The target is a helix-turn-helix domain-containing protein from Eubacteriales.

Target sequence: MSMTQEKMYMNVDDVCAVLGVSKAFAYKIIKGYNEELKERGFLVIPGKISTKFLAEKIYGMKVEE

Starting antibody Fv, with heavy chain (HC) and light chain (LC) each numbered sequentially: VH: QVQLVQSGAEVKKPGASVKVSCKASGYTFTYYWIHWVRQAPGQGLEWMGYIDPDDGDTKYAQNFQDRVTMTRDTSISTAYMELSRLRSDDTAVYYCARNEAFKLGQGFYYWGQGTTVTVSS VL: DIVMSQSPSSLSASVGDRVTITCKSSQSLYFSVFKVNLLAWYQQKPGKSPKLLIYWASRRASGVPDRFSGSGSGTDFTLTISSLQPEDFATYYCQQSLNLHTFGQGTKLEIK

A model of the two together, with the target as the first chain:
Amino acid sequence: MSMTQEKMYMNVDDVCAVLGVSKAFAYKIIKGYNEELKERGFLVIPGKISTKFLAEKIYGMKVEE
Amino acid sequence: QVQLVQSGAEVKKPGASVKVSCKASGYTFTYYWIHWVRQAPGQGLEWMGYIDPDDGDTKYAQNFQDRVTMTRDTSISTAYMELSRLRSDDTAVYYCARNEAFKLGQGFYYWGQGTTVTVSS
Amino acid sequence: DIVMSQSPSSLSASVGDRVTITCKSSQSLYFSVFKVNLLAWYQQKPGKSPKLLIYWASRRASGVPDRFSGSGSGTDFTLTISSLQPEDFATYYCQQSLNLHTFGQGTKLEIK
Repeated sequence: MSMTQEKMYMNVDDVCAVLGVSKAFAYKIIKGYNEELKERGFLVIPGKISTKFLAEKIYGMKVEE
Repeated sequence: QVQLVQSGAEVKKPGASVKVSCKASGYTFTYYWIHWVRQAPGQGLEWMGYIDPDDGDTKYAQNFQDRVTMTRDTSISTAYMELSRLRSDDTAVYYCARNEAFKLGQGFYYWGQGTTVTVSS
Repeated sequence: DIVMSQSPSSLSASVGDRVTITCKSSQSLYFSVFKVNLLAWYQQKPGKSPKLLIYWASRRASGVPDRFSGSGSGTDFTLTISSLQPEDFATYYCQQSLNLHTFGQGTKLEIK
């Protein structure tokens, strides 16, 4: 691999670093968004969140302020 | 309403330690990192580190790695910063601060009022 | 370590003036996944805690007047105050948040 692969999924530590939140809150965020994805029929990985989905939510939340 | 209220001013001699407290209210204390920032008289802001109050995990700026200890007591929603082996150039105002995740980006939106620590012989 | 450099260190200006303060980082602050630069600006008045003005390089924090604007990307960033008011005389700091946190050394804005 000649380039560092971008993470397709973020773990709890990745979410903490990106959002500046505790592990407890990061787990709640991951769980809540993954429940939304499951309801829409997407496959989820327990304890991780799609990087693209989190980015969409953060960007959209900023617009909705 | 989110508040961070810090302990009162301290006067210390070189070689001593100081422990500053930061009591949080108005939010779930264990959900957000607490950062510590200091400012020497007439100088700029210097980030010291953070604590994750959920598990007590810490990250320190390199300059402070061997002298700072950050802790918390979740039962009273209070974070602590202890700086040891004090020198005169540790004279500063010490702030606790909280970042804001979703609504205001990753800046430090909430600040304590500051704690003046004076180190003099 | 990411080094943050502000310029100028101080400046004098009059009410109504347009003021520009610059901040340079030793590394790009662009986070491509979220398409934002992890750069913030703070205002601090003597004896007071800092106040967040701008986050993600260009977004105003709640309650910050429209005369404050942030711009730039990568390593070069600018805070502009389009028409100075008496309450804007303060010290201004930039801050990177890509790798831990680092503040610039500050820019003191004084009344002429």

All structures and binding effects were predicted from computer models rather than measured.

## Round 1: CDR-H1 and CDR-L1

HC Y31H with LC F34S ranked far worse than the starting sequence. HC Tyr31 had lain against target Ala24, Phe25 and Lys28, while LC Phe34 covered target Val18, Leu54, Ala55 and Ile58. The variant could not be placed reliably. Serine probably left that hydrophobic patch uncovered, although neither change was tested alone.

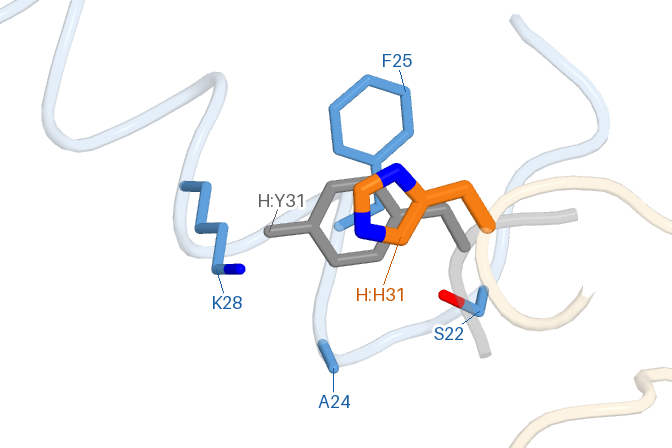
HC Y31H beside target Ser22, Phe25 and Lys28, with the old side chain gray, the new one orange and target residues blue. In every panel, a dashed line is a polar contact in that particular model; the text counts only contacts that most of the models share.

## Round 2: CDR-H2 and CDR-H3

HC D52T and Q106V were strongly disfavored by the calculation. HC Asp52 had hydrogen-bonded to the backbone of target Lys23, and HC Gln106 to that of target Val18. No dependable model emerged, but threonine has a shorter reach than aspartate, and a valine side chain cannot form hydrogen bonds.

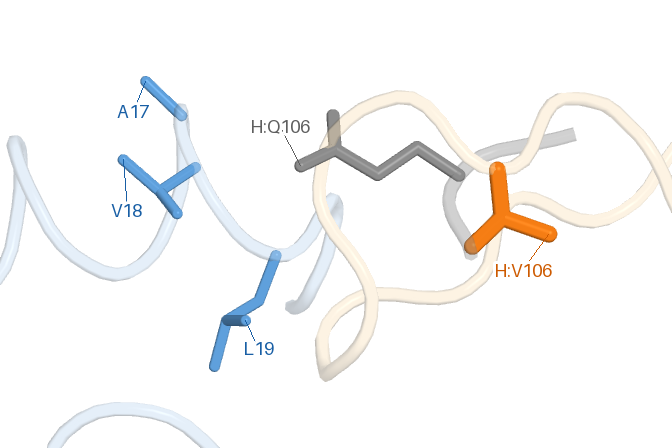
HC Q106V, overlaid on the parent pose, near target Ala17, Val18 and Leu19.

## Round 3: Two charged residues

HC D57A with K103S ranked about level with the parent sequence and was not kept. The old side chains had only grazed target Lys23 and Glu65, respectively, and their replacements made no lasting contact. HC Asp52 lost its hydrogen bond to target Lys23 and HC Asp55 its salt bridge there, suggesting that neither interaction was essential.

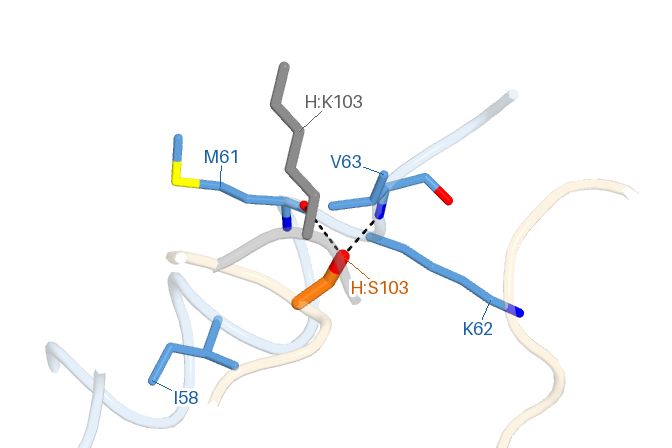
HC K103S, with the parent overlaid on the new pose, near target Ile58, Met61 and Lys62.

## Round 4: HC positions 31 and 54

HC Y31D and D54A left predicted binding essentially unchanged, and the parent sequence stayed. HC Asp31 gave up target Ala24 and Lys28 but retained the Phe25 contact and the main-chain hydrogen bond with Ser22, which requires no particular side chain. HC Ala54 lost the bond to the target Ala24 backbone. New contacts, HC Phe102 with target Tyr33 and LC Phe34 with target Met10, may have compensated.

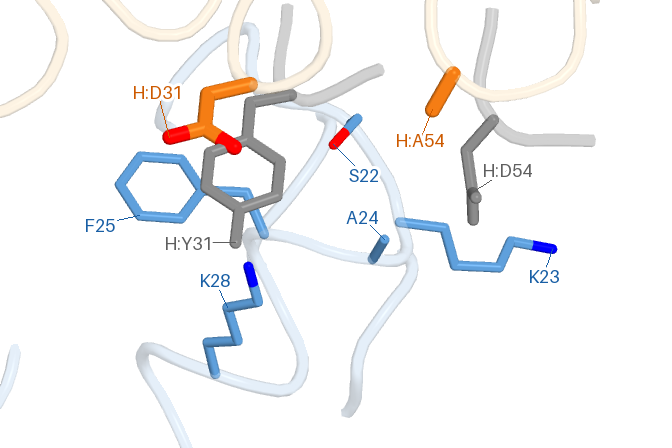
HC Y31D and D54A beside target Ser22, Ala24, Phe25 and Lys28.

## Round 5: Three HC loops

The combination of HC Y31V, D54L and N99A was predicted to bind far worse. All three removed hydrogen-bonding groups, including the HC Asn99 amide that had engaged the backbone of target Leu19 and Gly20. With no trustworthy structure for the variant, the loss could not be traced to one change.

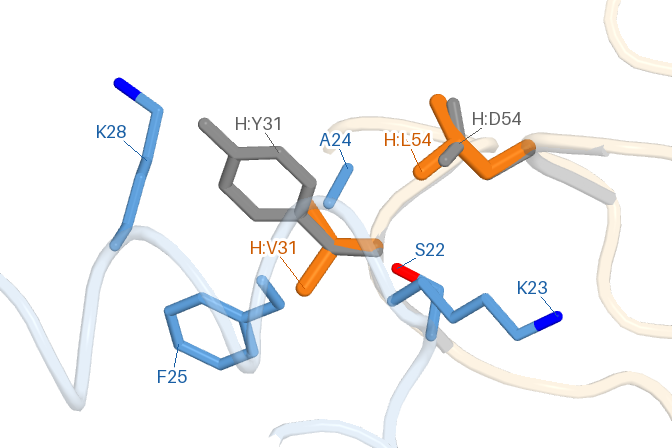
HC Y31V and D54L, overlaid on the parent pose, near target Ser22, Ala24 and Phe25.

## Round 6: HC positions 32 and 104

HC Y32F with L104Y ranked better and became the parent sequence. HC Phe32 met target Val21 and Phe25 just as tyrosine had, so this nonpolar site apparently had no need of the hydroxyl. HC position 104 made no sustained contact before or after. HC Trp33 gained target Ala17, while HC Phe102 lost target Phe25. These shifts did not reveal which change helped.

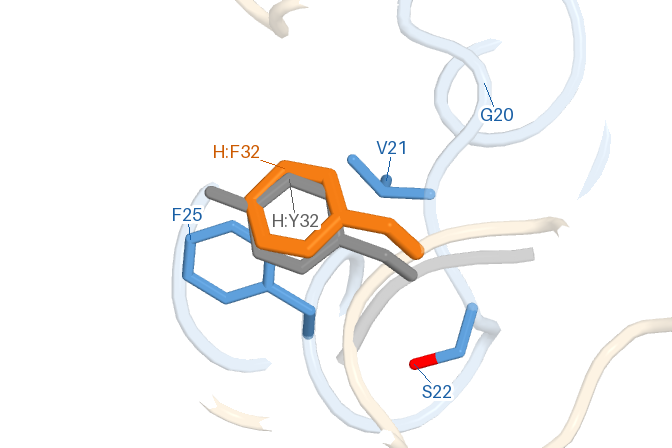
HC Y32F beside target Val21 and Phe25.

## Round 7: Changes in both chains

HC Y31D, HC N99L and LC H101Y were favored by the calculation, and all were carried forward. HC Asp31 kept target Ser22 and Phe25 but lost the bond to Lys28. HC Leu99 traded a hydrogen bond to the target Leu19 backbone for light contact with Val18, Leu19 and Gly20, and LC Tyr101 brushed target Ala17.

The benefit may have been indirect. The HC Ala101 backbone now bonded to target Tyr59, LC Phe34 shifted from target Ile58 to Tyr59, and HC Phe102 regained target Phe25.

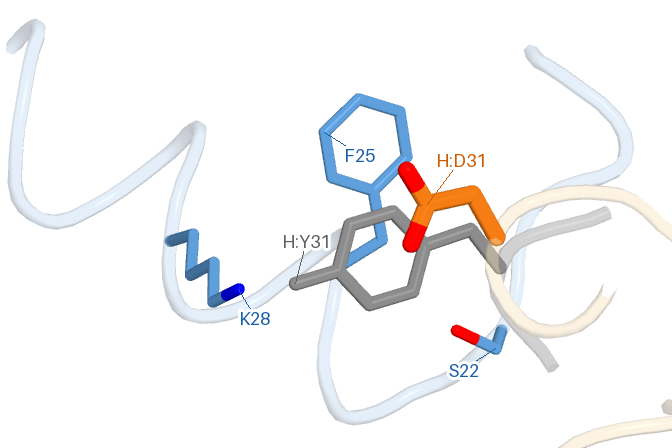
HC Y31D beside target Ser22, Phe25 and Lys28.

## Round 8: Neighbors in CDR-L3

LC S97Y and L98V ranked worse than the new parent sequence. Neither original residue had held the target, and of the replacements only Val98 skimmed its N-terminus. The cost perhaps arose elsewhere, since the HC Ala101 bond to target Tyr59 and the HC Phe102 contact with target Phe25 both disappeared.

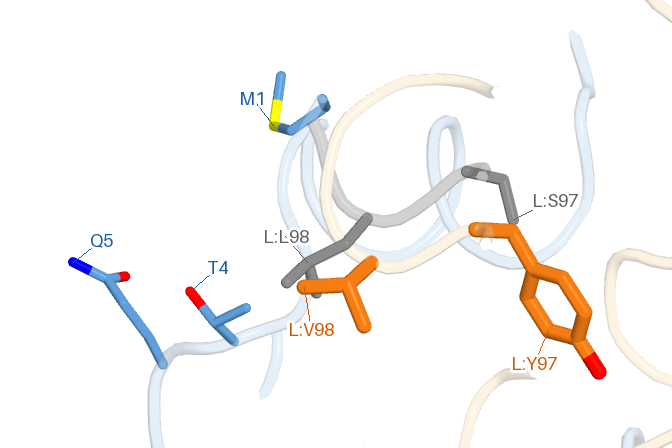
LC S97Y and L98V near target Met1, Thr4 and Gln5.

## Round 9: LC positions 31 and 98

The calculation neither favored nor disfavored LC F31I with L98Y, and the pair was not retained. LC Phe31 had rested on target Val18, whereas isoleucine met Met3. LC Tyr98 added a contact with target Thr4. Contacts with the target's N-terminus may thus have offset one lost on the helix.

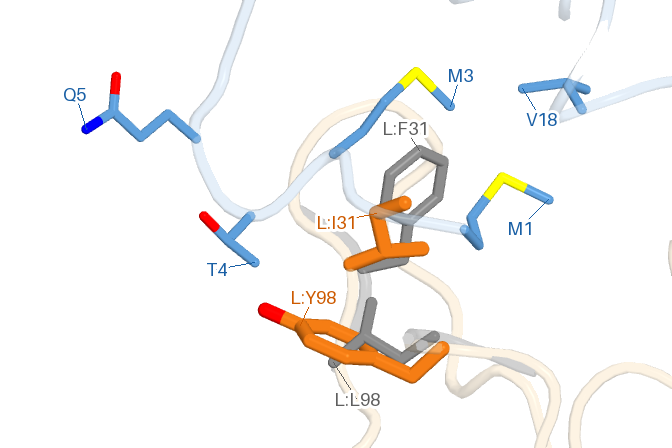
LC F31I and L98Y near target Met3, Thr4 and Val18.

## Round 10: HC positions 30 and 101

With HC T30N and A101I, the antibody was predicted to bind much worse. Both positions kept their backbone hydrogen bonds, to target Ser22 and Tyr59 respectively. However, HC Phe102 lost target Leu19 and Ile29, possibly displaced by its bulkier, branched neighbor. New hydrogen bonds from LC Ser32 to target Gln5 did not rescue the variant.

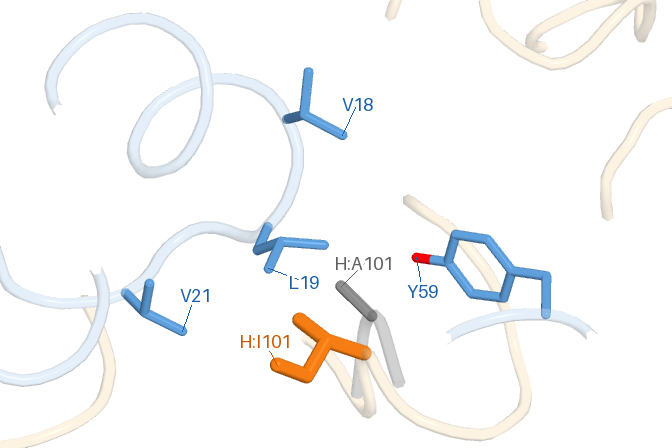
HC A101I beside target Val18, Leu19 and Tyr59.

## Round 11: CDR-H3 and CDR-L3

HC F102P, together with LC S97Q and L98Y, ranked far worse. HC Phe102 had spanned a hydrophobic cluster of target Leu19, Phe25, Ile29 and Ile58. Proline reached only Ile58 and Tyr59, and the adjacent HC Ala101 lost its hydrogen bond. Neither LC position engaged the target, so the missing aromatic ring and constrained backbone were the likeliest causes.

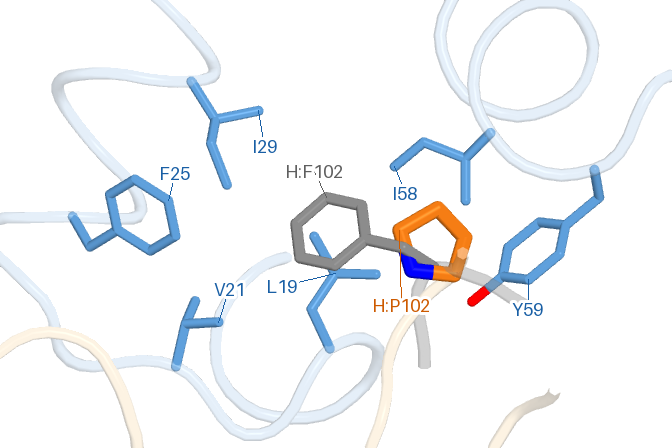
HC F102P among target Leu19, Phe25, Ile29, Ile58 and Tyr59.

## Round 12: CDR-H2 and CDR-L3

HC D55E with LC Y101M ranked about the same, leaving the parent sequence in place. Neither acid at HC position 55 made a persistent contact, and methionine gave up only a glancing touch on target Ala17. Both positions appeared peripheral in this background.

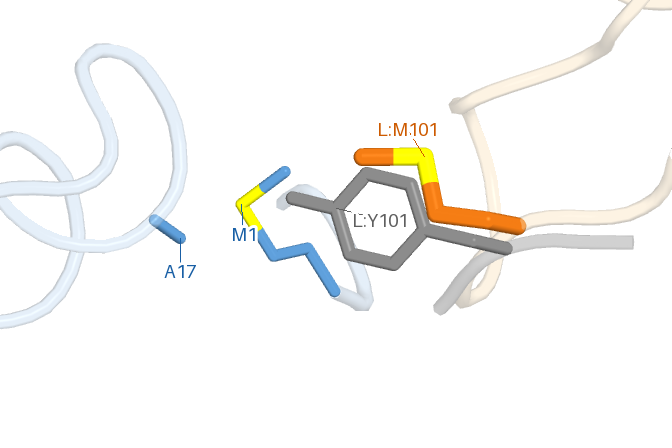
LC Y101M near target Met1 and Ala17.

## Round 13: HC position 31 and LC position 33

HC D31Y and LC V33S gave a variant predicted to bind better, which became the parent sequence. The restored tyrosine again hydrogen-bonded to target Lys28. LC Ser33 exchanged valine's close contact with target Thr51 for loose ones with Lys7, Met10 and Thr51, while LC Phe31 and Phe34 both gained target Met10. The smaller residue may have made room for those rings, though its effect was not separated from the tyrosine's.

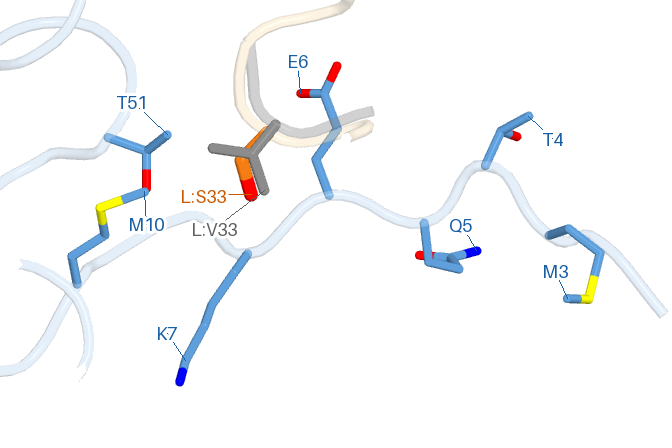
LC V33S near target Lys7, Met10 and Thr51.

## Round 14: HC positions 52 and 99

HC D52G with L99D was heavily disfavored by the calculation. Glycine abandoned target Ser22, and although HC Asp54 took up that contact, HC Tyr31 lost its bond to target Lys28. HC Asp99 pressed against target Gly20, placing a charge where leucine had bordered the nonpolar Val18 and Leu19. Stripping water from that carboxylate was plausibly costly.

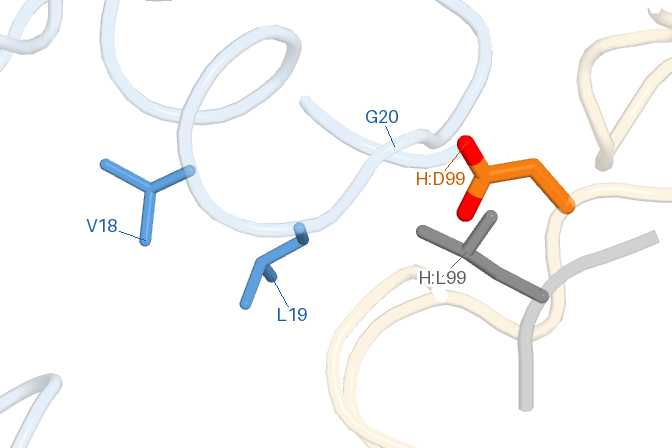
HC L99D beside target Val18, Leu19 and Gly20.

## Round 15: Three loops across both chains

HC Y31M, HC L99D and LC S33H together ranked far worse. The complex could not be modelled with confidence, leaving the new contacts unknown. Methionine lacked the hydroxyl that had reached target Lys28, and histidine added bulk near target Met10 and Thr51. A second large loss with HC Asp99 cast further suspicion on that charge without isolating it.

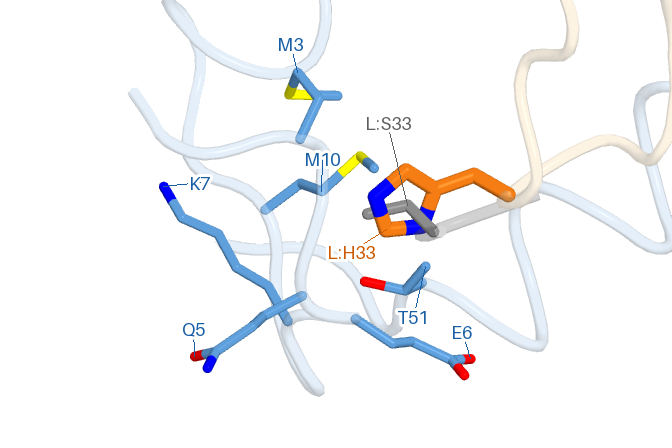
LC S33H near target Lys7, Met10 and Thr51.

## Round 16: HC positions 31, 52 and 99

The variant carrying HC Y31F, D52E and L99Y was predicted to bind much worse. HC Phe31 still touched target Lys28 but could not hydrogen-bond to it. HC Glu52 and Tyr99 kept their predecessors' contacts, while HC Phe102 lost target Phe25. Crowding by the larger residues was possible, but the contacts did not explain so large a decline.

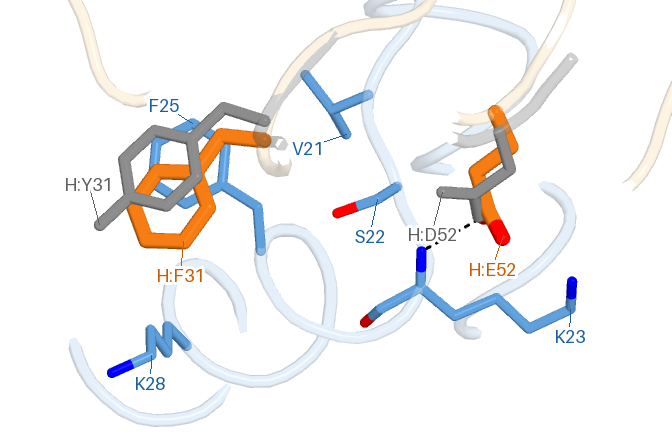
HC Y31F and D52E beside target Ser22, Phe25 and Lys28.

## Round 17: CDR-H1 and CDR-H3

HC Y31D, L99M and F102G ranked worse. HC Asp31 lost the bond to target Lys28, and HC Met99 sat much as leucine had. Glycine surrendered target Leu19, Phe25 and Ile29, only approaching Ile58 and Tyr59. As in round 11, vacating this hydrophobic cluster probably contributed.

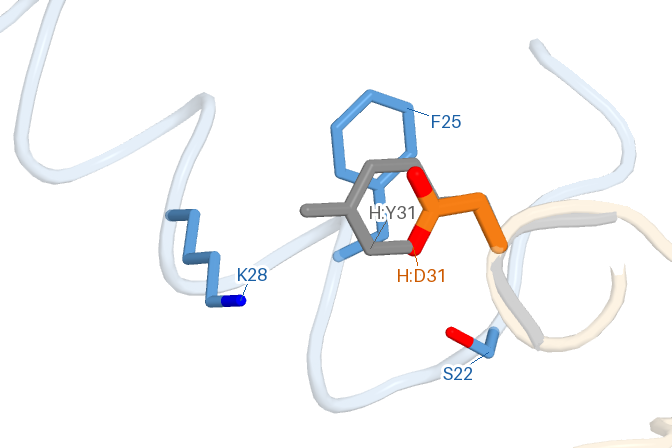
HC Y31D near target Ser22, Phe25 and Lys28.

## The resulting interface

The best design came from round 13 and ranked far better than the start. It carried HC Y32F, N99L and L104Y with LC V33S and H101Y.

Final sequence: VH: QVQLVQSGAEVKKPGASVKVSCKASGYTFTYFWIHWVRQAPGQGLEWMGYIDPDDGDTKYAQNFQDRVTMTRDTSISTAYMELSRLRSDDTAVYYCARLEAFKYGQGFYYWGQGTTVTVSS VL: DIVMSQSPSSLSASVGDRVTITCKSSQSLYFSSFKVNLLAWYQQKPGKSPKLLIYWASRRASGVPDRFSGSGSGTDFTLTISSLQPEDFATYYCQQSLNLYTFGQGTKLEIK

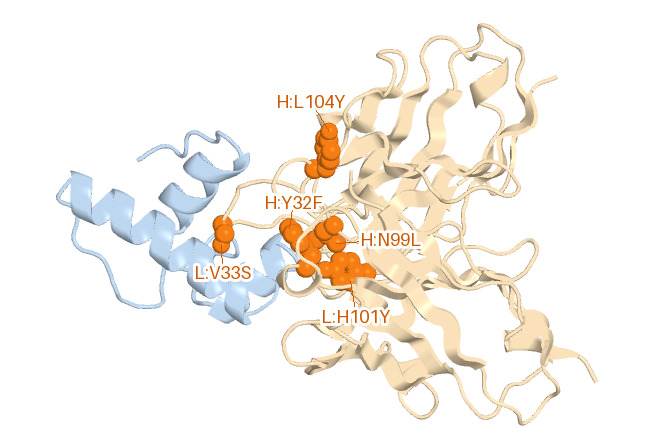
The final complex, with the target pale blue, the binder pale orange and side chains that differ from the start as orange spheres.

The predictions favored aromatic side chains on the target's hydrophobic surface. HC Phe102 covered target Leu19, Phe25, Ile29 and Ile58, HC Phe32 met Val21 and Phe25, and HC Trp33, which was never varied, lay over Cys16, Ala17, Gly20 and Val21. LC Phe31 and Phe34 shared target Met10 and Val18, with Phe34 extending to Thr51, Ala55 and Tyr59.

Hydrogen bonds framed this core, running from the backbones of HC Thr30 and Tyr31 to target Ser22, from the HC Ala101 backbone to target Tyr59, and from HC Gln106 to target Val18 and Tyr59. The preferred HC had tyrosine at 31, although aspartate was tolerated, along with aspartate at 52, leucine at 99 and a small residue at 101. Serine suited LC position 33.

Because changes were always combined, the cautions remain inferences. The calculations argued against removing the rings of HC Phe102 or LC Phe34, putting an acid or a large aromatic at HC 99, enlarging HC Ala101, and replacing HC Asp52 or Gln106.